# Fitting a nanobody to the YafQ toxin

The nanobody in this exercise covers a mostly helical surface of the YafQ family addiction module toxin from Helicobacter pylori. Neighbouring strands complete the site, which mixes hydrophobic and charged side chains.

Target sequence: MLEIELKKKFTKDLKKHILNQKIELEVFDLVVENLRNQIPLDKRFKDHALSGTHKGCRECHIKPDVLLVYRVKDNVLTLVRLGSHSELF

Starting nanobody: EVQLQASGGGLVQAGGSLRLSCAASRSSSIIYIMGWYRQAPGKQRELVASIDIDGDAIYPDSVKGRFAISRDNAENTVYLQMNSLKPEDTAVYYCNTIDLQGREFWGQGTQVTVSS

A model of the two together, with the target as the first chain:
């Protein structure tokens, strides 16, 4: 199971989505659990690598309009951002 | 199934300080809120401090300005710095956690005794 790191911007993003009731927490927990255990995500989450300013990161869709940006390096899962495409890019 | 290990309690003279710590066992679940509560003999358990994942803390007036809560998200550990201790702070102090699913877990408690 990977060690986990939460970026400050991510914790702000998560809190905002919880307060606005815009995230299904059971689905979010499932995705994070799979990532920590290095289990491939179901195709519905559309997991893929990012390029440009976010090179080295990946994104997946918790739901169609809520993206999780994350990175796996050196046995650490880093949660970087959570939000819509327009908010993050 | 989070297990909580609290430490740092003890006997201290009034005006003194103690630092409590509480480590949660490794879990795949993200811990959203961590907190400290206390219970004196014959009284109900009461909130002492809580802190959310973003670092926002809440204190009742009885401890505000004297106690400081902090958390280390990487170590799943919560701390309580207790300053200017008074005999009325004497209690068993419990840490707790609340995960994203709202599941609540409690530690066994640590005794804090403040002598006059």
């Amino acid at each position: 199971m990977l060690e986990i790191e939460l970026k400050k911007k991510f914790t702000k993003d998560l809190k905002k989505h919880i307060l606005n009731q815009k995230i299904e927490l059971e689905v979010f927990d499932l995705v994070v659990e799979n990532l920590r255990n290095q289990i491939p995500l179901d195709k519905r989450f559309k997991d893929h690598a990012l390029s440009g300013t976010h090179k080295g990161c990946r994104e997946c869709h918790i739901k169609p309009d809520v993206l999780l940006v994350y990175r796996v390096k050196d046995n650490v899962l880093t949660l970087v951002r959570l939000g819509s495409h327009s908010e993050l890019f | 199934e989070v297990q909580l290990q609290a430490s740092g309690g003890g006997l201290v003279q009034a005006g003194g300080s103690l630092r409590l710590s509480c480590a949660a066992s490794r879990s795949s679940s993200i811990i959203y809120i961590m907190g400290w509560y206390r219970q004196a003999p014959g009284k109900q358990r009461e909130l002492v401090a809580s802190i959310d994942i973003d670092g926002d803390a809440i204190y009742p007036d009885s401890v505000k300005g004297r106690f400081a809560i902090s958390r280390d998200n990487a170590e799943n550990t919560v701390y309580l710095q207790m300053n200017s201790l008074k005999p009325e702070d004497t209690a068993v102090y419990y840490c707790n956690t609340i995960d994203l699913q709202g599941r609540e877990f409690w530690g066994q408690g640590t005794q804090v005794t403040v002598s006059s």

Every structure and outcome here comes from computation, with nothing measured in a laboratory. Residues are numbered sequentially along each chain, not by an antibody scheme. Each round makes replacements in the template, the best binder so far, which begins as the starting nanobody.

## Round 1: I53→Q

Binder I53, in CDR2, rests against target L6 and T11. Would I53→Q loosen the predicted grip?

Result: Yes, severely, and the template stays. No reliable pose emerges, probably because a polar amide suits this hydrophobic contact poorly.

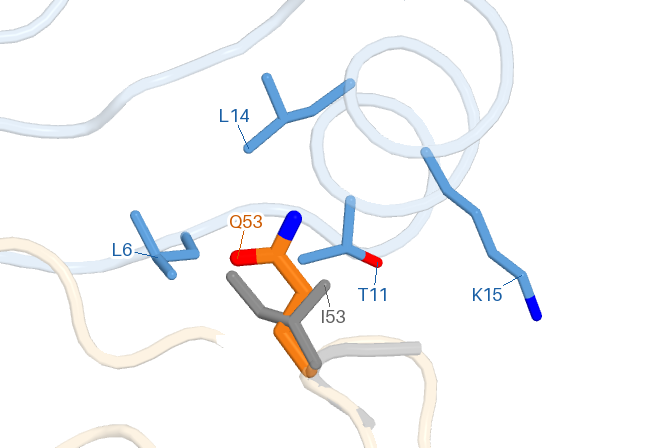
I53→Q overlaid on the earlier pose, with the old side chain gray, the new one orange, and target L6, T11, L14 and K15 blue. Only one of the repeated predictions is pictured each time, with dashes for its possible hydrogen bonds; the text follows the consensus of the predictions, so the two can differ.

## Round 2: D54→L

In CDR2, D54 forms a salt bridge with target K8, hydrogen-bonds to K8 and T11, and touches K12 and K15. Does D54→L undermine the template's modelled fit?

Result: Yes, badly, so it is discarded. The binder cannot be placed confidently; leucine presumably lacks the polarity this lysine-rich patch needs.

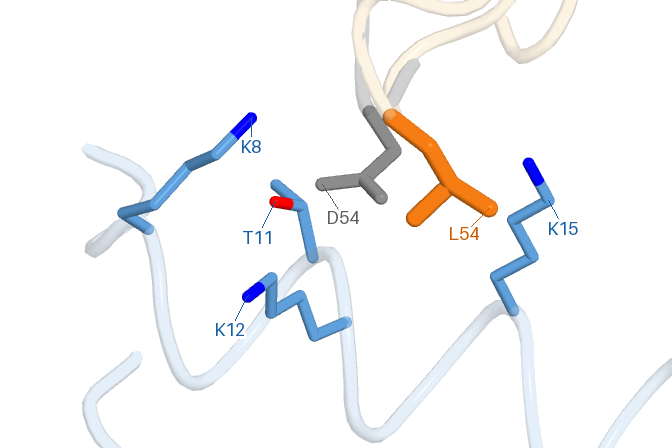
D54→L overlaid on the earlier pose, beside target K8, T11, K12 and K15.

## Round 3: Q101→A

In CDR3, Q101 touches target E26 and hydrogen-bonds to D29 and the L25 backbone. Does Q101→A damage the interface?

Result: Yes, predicted binding suffers, and the template stays. Alanine only grazes target D29. Although binder S29 and R103 gain contacts there, the shortened side chain apparently leaves too much uncovered.

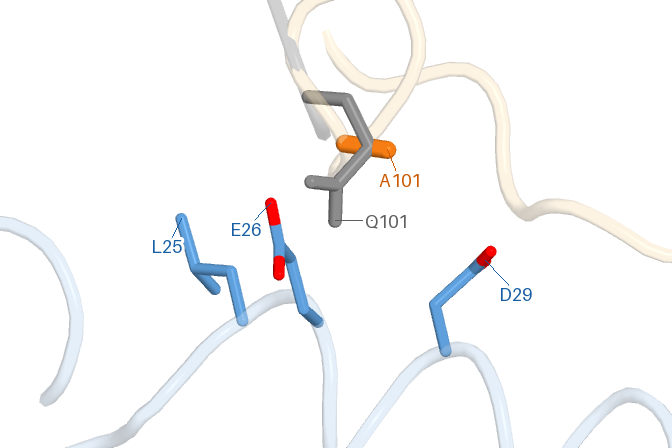
Q101→A beside target L25, E26 and D29.

## Round 4: S28→R, D52→N and D54→Q

S28 in CDR1 touches target E33, while CDR2's D52 and D54 pair with target K15 and K8. Would S28→R, D52→N and D54→Q together cost grip?

Result: Yes, the predicted grip loosens drastically, leaving no dependable pose, and all three are dropped. Removing two negative charges near lysines may contribute, but no replacement is isolated.

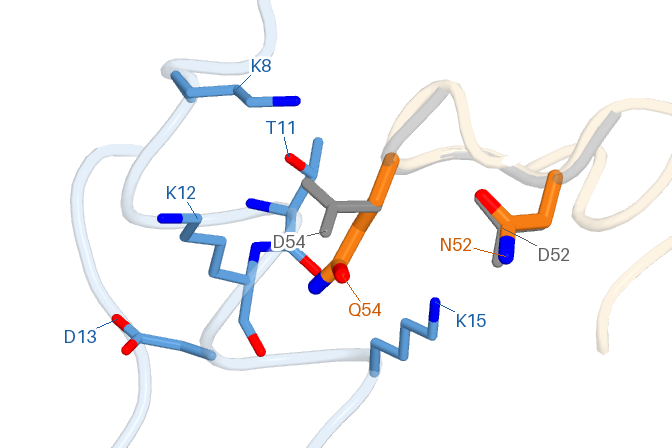
D54→Q and D52→N overlaid on the earlier pose, near target K8, T11, K12 and K15.

## Round 5: Y32→N, D54→E and L100→S

CDR1's Y32 touches target I18, binder D54 sits among the lysines, and CDR3's L100 meets target L25, F28 and D29. Do Y32→N, D54→E and L100→S undermine the template?

Result: Yes, the prediction is far worse, with no trustworthy pose, and none is kept. Lost hydrophobic packing or the longer acid could be responsible.

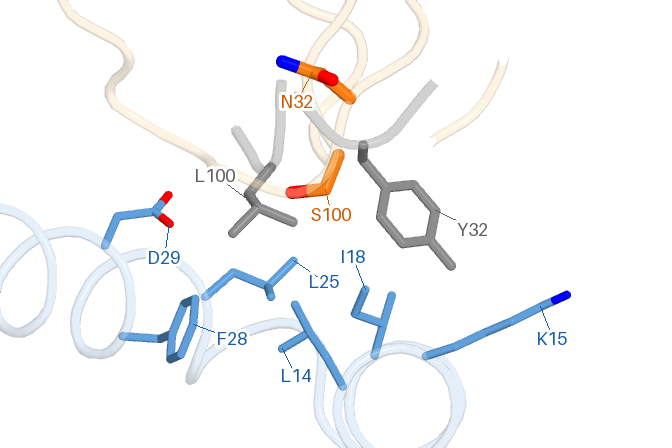
L100→S and Y32→N near target I18, L25, F28 and D29.

## Round 6: S27→Y

S27, in CDR1, makes a backbone hydrogen bond with target R36. Does S27→Y harm the interface?

Result: No, predicted binding holds about level, and the template stays. Tyrosine merely brushes target R36, while binder S29 gains a hydrogen bond to target D29. The original bond seems dispensable.

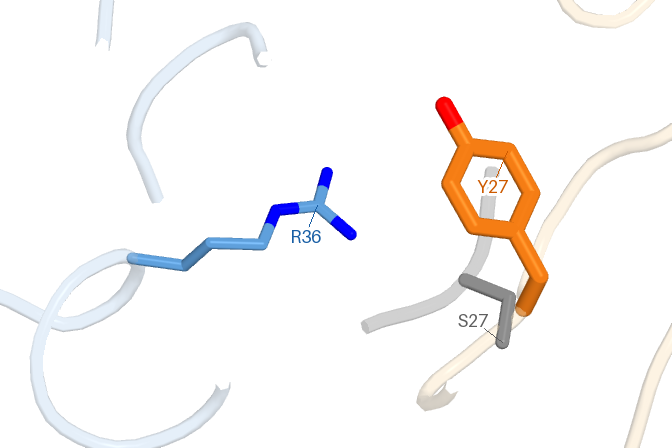
S27→Y beside target R36.

## Round 7: S28→N, Y32→Q and D56→E

Binder S28 touches target E33, binder Y32 meets target I18, and CDR2's D56 pairs with target K15. Would S28→N, Y32→Q and D56→E loosen the grip?

Result: Yes, the computed grip weakens, so the set is dropped. Asparagine adds a hydrogen bond to E33 and glutamate keeps the salt bridge, but glutamine scarcely reaches I18. Lost aromatic packing is a plausible, unproven cause.

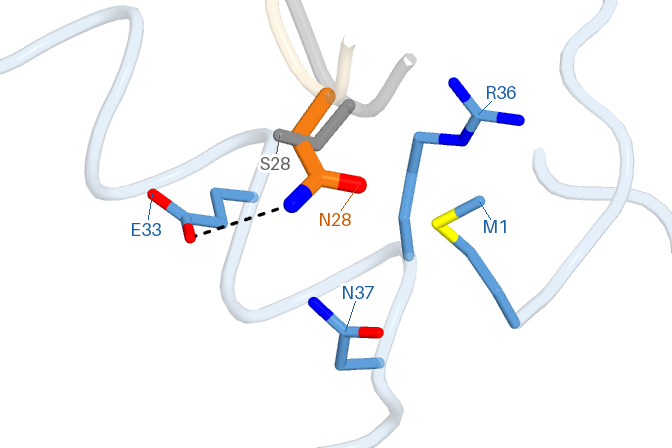
S28→N near target M1, E33, R36 and N37.

## Round 8: D52→Y

Binder D52 forms a salt bridge with target K15. Does D52→Y undermine what the template does well?

Result: No, the prediction improves, and this variant becomes the template. Tyrosine lies against K15, which also gains packing from binder Y32 and a salt bridge from binder D54. The rings probably cradle lysine's hydrocarbon stem while nearby acids satisfy its charge.

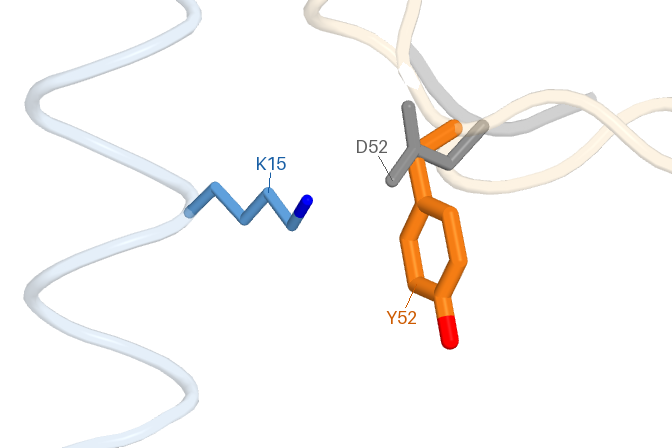
D52→Y beside target K15.

## Round 9: I30→R

I30, in CDR1, nestles against target L6 and F28. Does I30→R damage the interface?

Result: Yes, predicted binding suffers greatly, and isoleucine stays. No convincing pose remains, likely because burying a long, charged side chain among hydrophobic ones is costly.

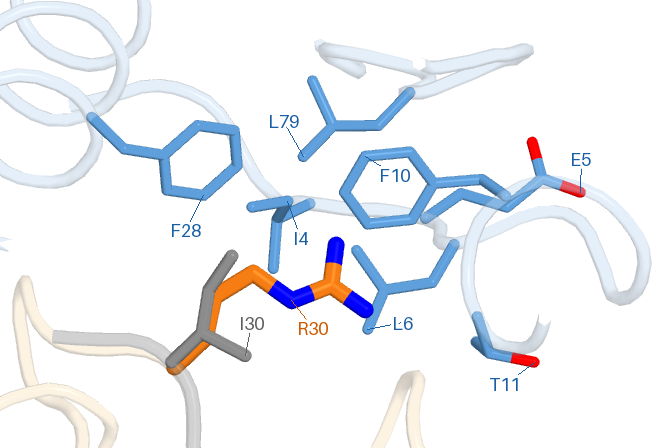
I30→R overlaid on the earlier pose, near target I4, L6, F10 and F28.

## Round 10: L100→I

Binder L100 now touches target L14, L25, F28 and D29. Would the L100→I variant lose grip?

Result: No, its predicted grip is about the same, and the template stays. Isoleucine trades target L14 for I18 and keeps the rest, suggesting that either hydrophobic shape fits.

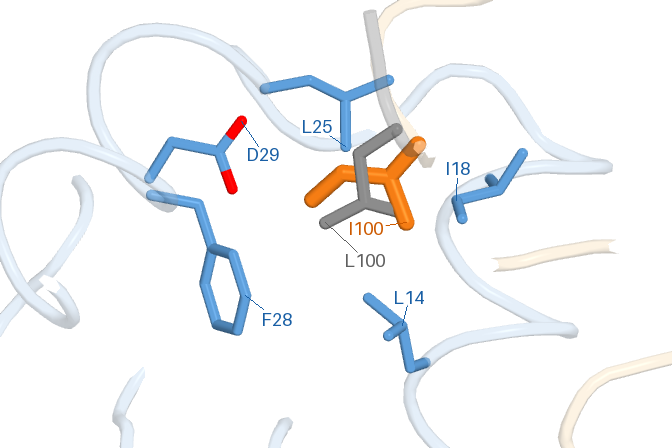
L100→I among target L14, I18, L25, F28 and D29.

## Round 11: Q101→K

Binder Q101 still hydrogen-bonds to target L25 and D29 and touches E26. Does Q101→K undermine this arrangement?

Result: No, it keeps pace in the prediction, though it is not adopted. Lysine rests against D29 without either hydrogen bond, so side-chain reach may matter more than those bonds.

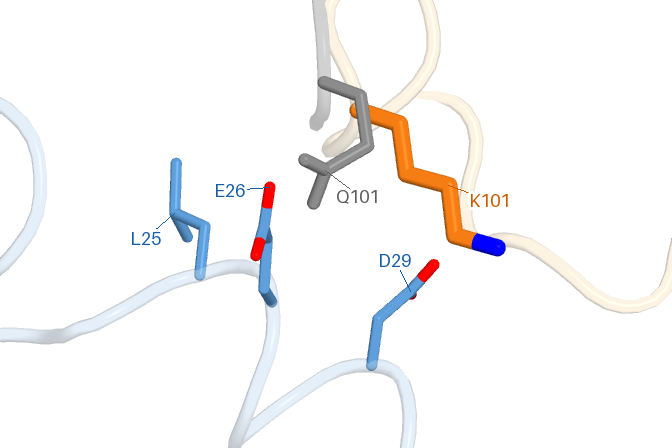
Q101→K beside target L25, E26 and D29.

## Round 12: S27→N

Binder S27 retains its backbone hydrogen bond with target R36. Does S27→N hurt the interface?

Result: No, binding is expected to hold, and the template is unchanged. Asparagine hardly meets R36, again suggesting that this position contributes little.

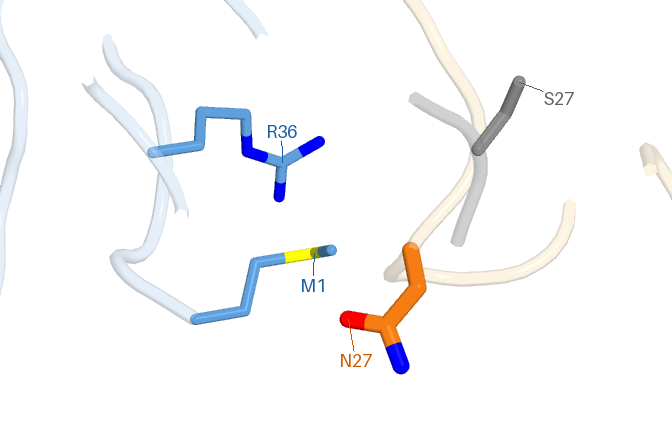
S27→N near target M1 and R36.

## Round 13: R26→I, I30→Y and Y52→V

CDR1's R26 touches target M1, binder I30 meets target L6 and F28, and binder Y52 covers target K15. Would R26→I, I30→Y and Y52→V loosen the grip?

Result: Yes, the modelled grip falls sharply, with no reliable pose, and none is kept. Crowding at position 30 or losing the ring at 52 could explain it, but their effects cannot be separated.

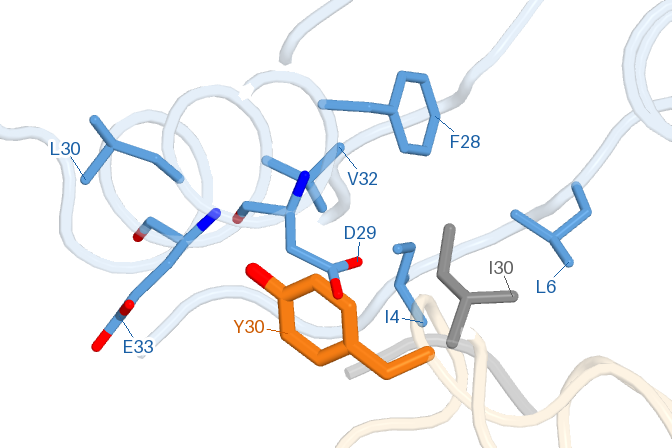
I30→Y overlaid on the earlier pose, near target I4, L6, F28 and V32.

## Round 14: Q101→L

Binder Q101 offers its amide to target L25 and D29 while leaning on E26. Does Q101→L undermine the template?

Result: No, it builds on the predicted fit and becomes the template. Leucine lies against all three residues; binder I30 gains target V32, while binder L100 loses target D29. Packing apparently more than repays the lost hydrogen bonds.

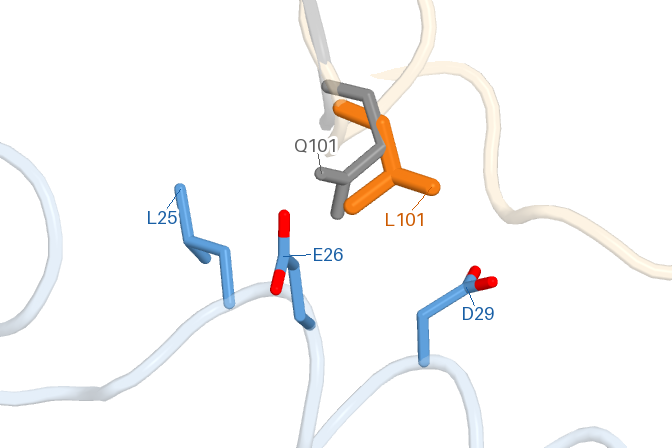
Q101→L beside target L25, E26 and D29.

## Round 15: D56→G

Binder D56 makes a salt bridge with target K15. Does D56→G damage the interface?

Result: Yes, predicted binding suffers, so aspartate stays. Glycine scarcely contacts K15, and binder L101 loses target L25. The missing charge pair is the likely cause, perhaps alongside a more flexible loop.

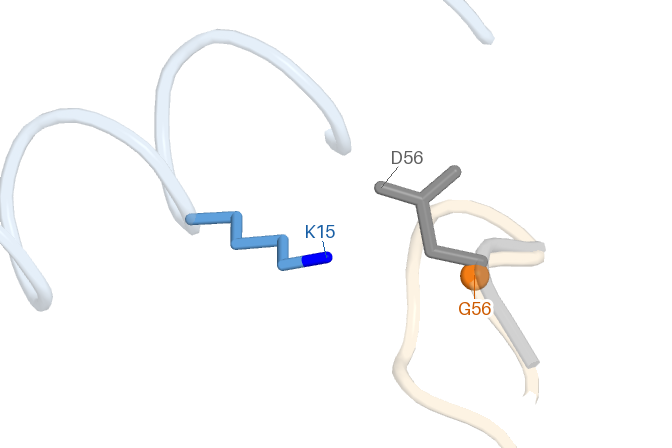
D56→G beside target K15.

## Round 16: R26→N

In this template, binder R26 forms a salt bridge with target E3. Would R26→N cost grip?

Result: No, the computed grip stays about level, and the template stands. Asparagine makes no lasting target contact, suggesting that the salt bridge adds little.

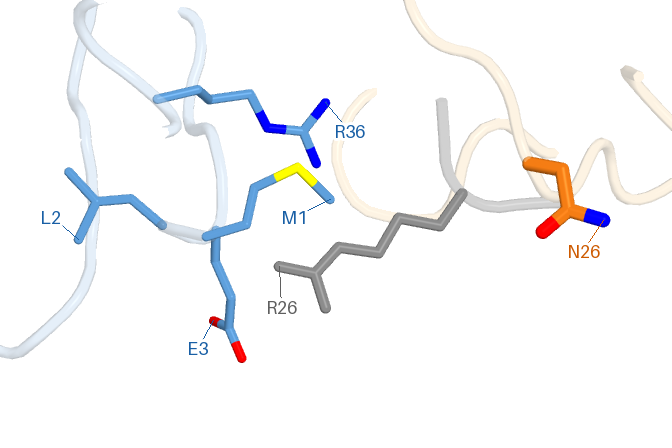
R26→N near target M1, L2, E3 and R36.

## Round 17: R26→N, I30→L and L100→I

Binder R26 pairs with target E3, binder I30 touches target I4, L6 and V32, and binder L100 meets target L14 and F28. Do R26→N, I30→L and L100→I undermine the template?

Result: No, the prediction improves, and all three are carried forward. Binder N26 has no stable contact, L30 meets target L6, F10 and F28, and binder I100 keeps F28. A better fit at position 30 is plausible, since the other replacements are neutral in earlier rounds, but I30→L is not tested alone.

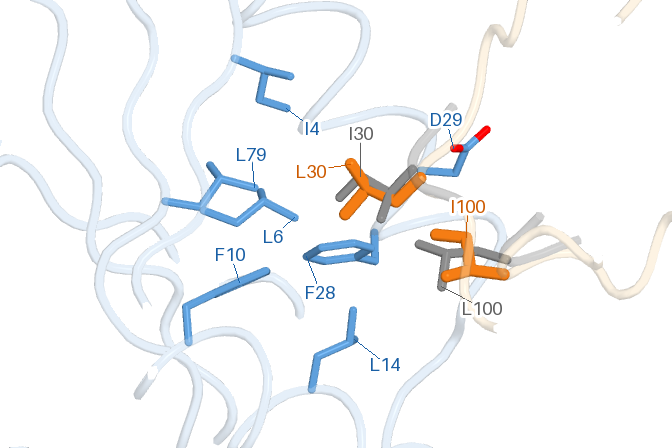
I30→L and L100→I near target L6, F10, L14 and F28.

## Round 18: S29→E

S29, in CDR1, hydrogen-bonds to target D29. Does S29→E damage the interface?

Result: Yes, predicted binding suffers heavily, and serine stays. Glutamate only skims target L6, and binder L101 loses target D29. Repulsion between the two acids probably disturbs the fit.

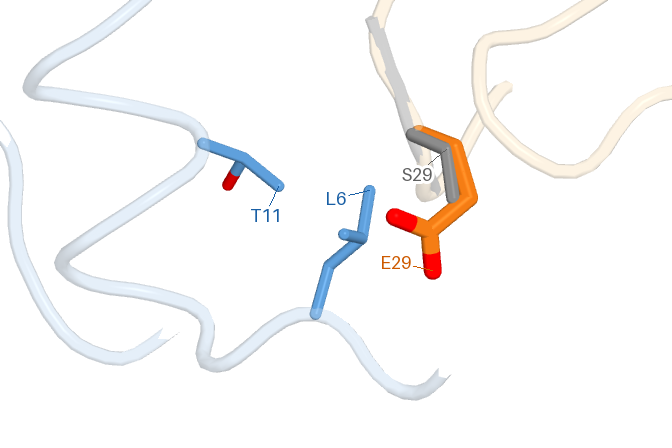
S29→E near target L6 and T11, with the old binder overlaid on the new pose.

## The final design and its target

The best design comes from round 17 and is predicted to be far better than the start. It carries R26→N, I30→L, D52→Y, L100→I and Q101→L.

Final sequence: EVQLQASGGGLVQAGGSLRLSCAASNSSSLIYIMGWYRQAPGKQRELVASIYIDGDAIYPDSVKGRFAISRDNAENTVYLQMNSLKPEDTAVYYCNTIDILGREFWGQGTQVTVSS

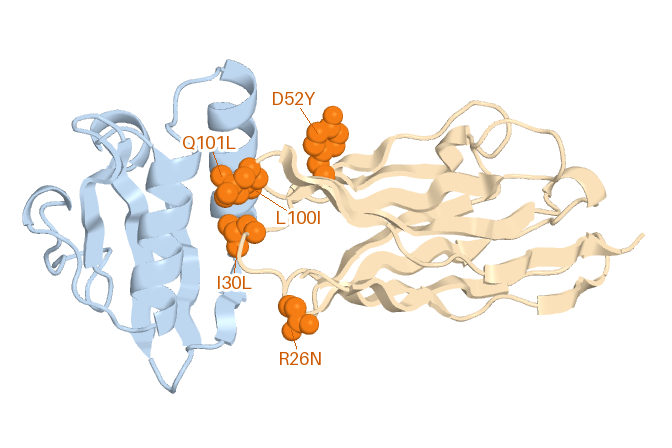
The final complex, with the target pale blue, the binder pale orange, and side chains that differ from the start as orange spheres.

The predictions favor medium-sized aliphatic side chains at binder positions 30, 53 and 100, covering target L6, F10, T11 and F28. At binder position 101 they favor leucine, lying along target L25, E26 and D29.

Around target K15, they favor rings and acids together: binder Y32 and Y52 for packing, and D54 and D56 for charge, although Y32 is never replaced alone. Binder S29 supplies a small hydrogen-bonding partner for target D29, while binder positions 26 and 27 appear tolerant.

The changes to avoid, according to the predictions, are a charged or polar side chain in the hydrophobic contacts at binder positions 30 and 53, loss of the acid at 54 or 56, a very short side chain at 101, and an acid at 29.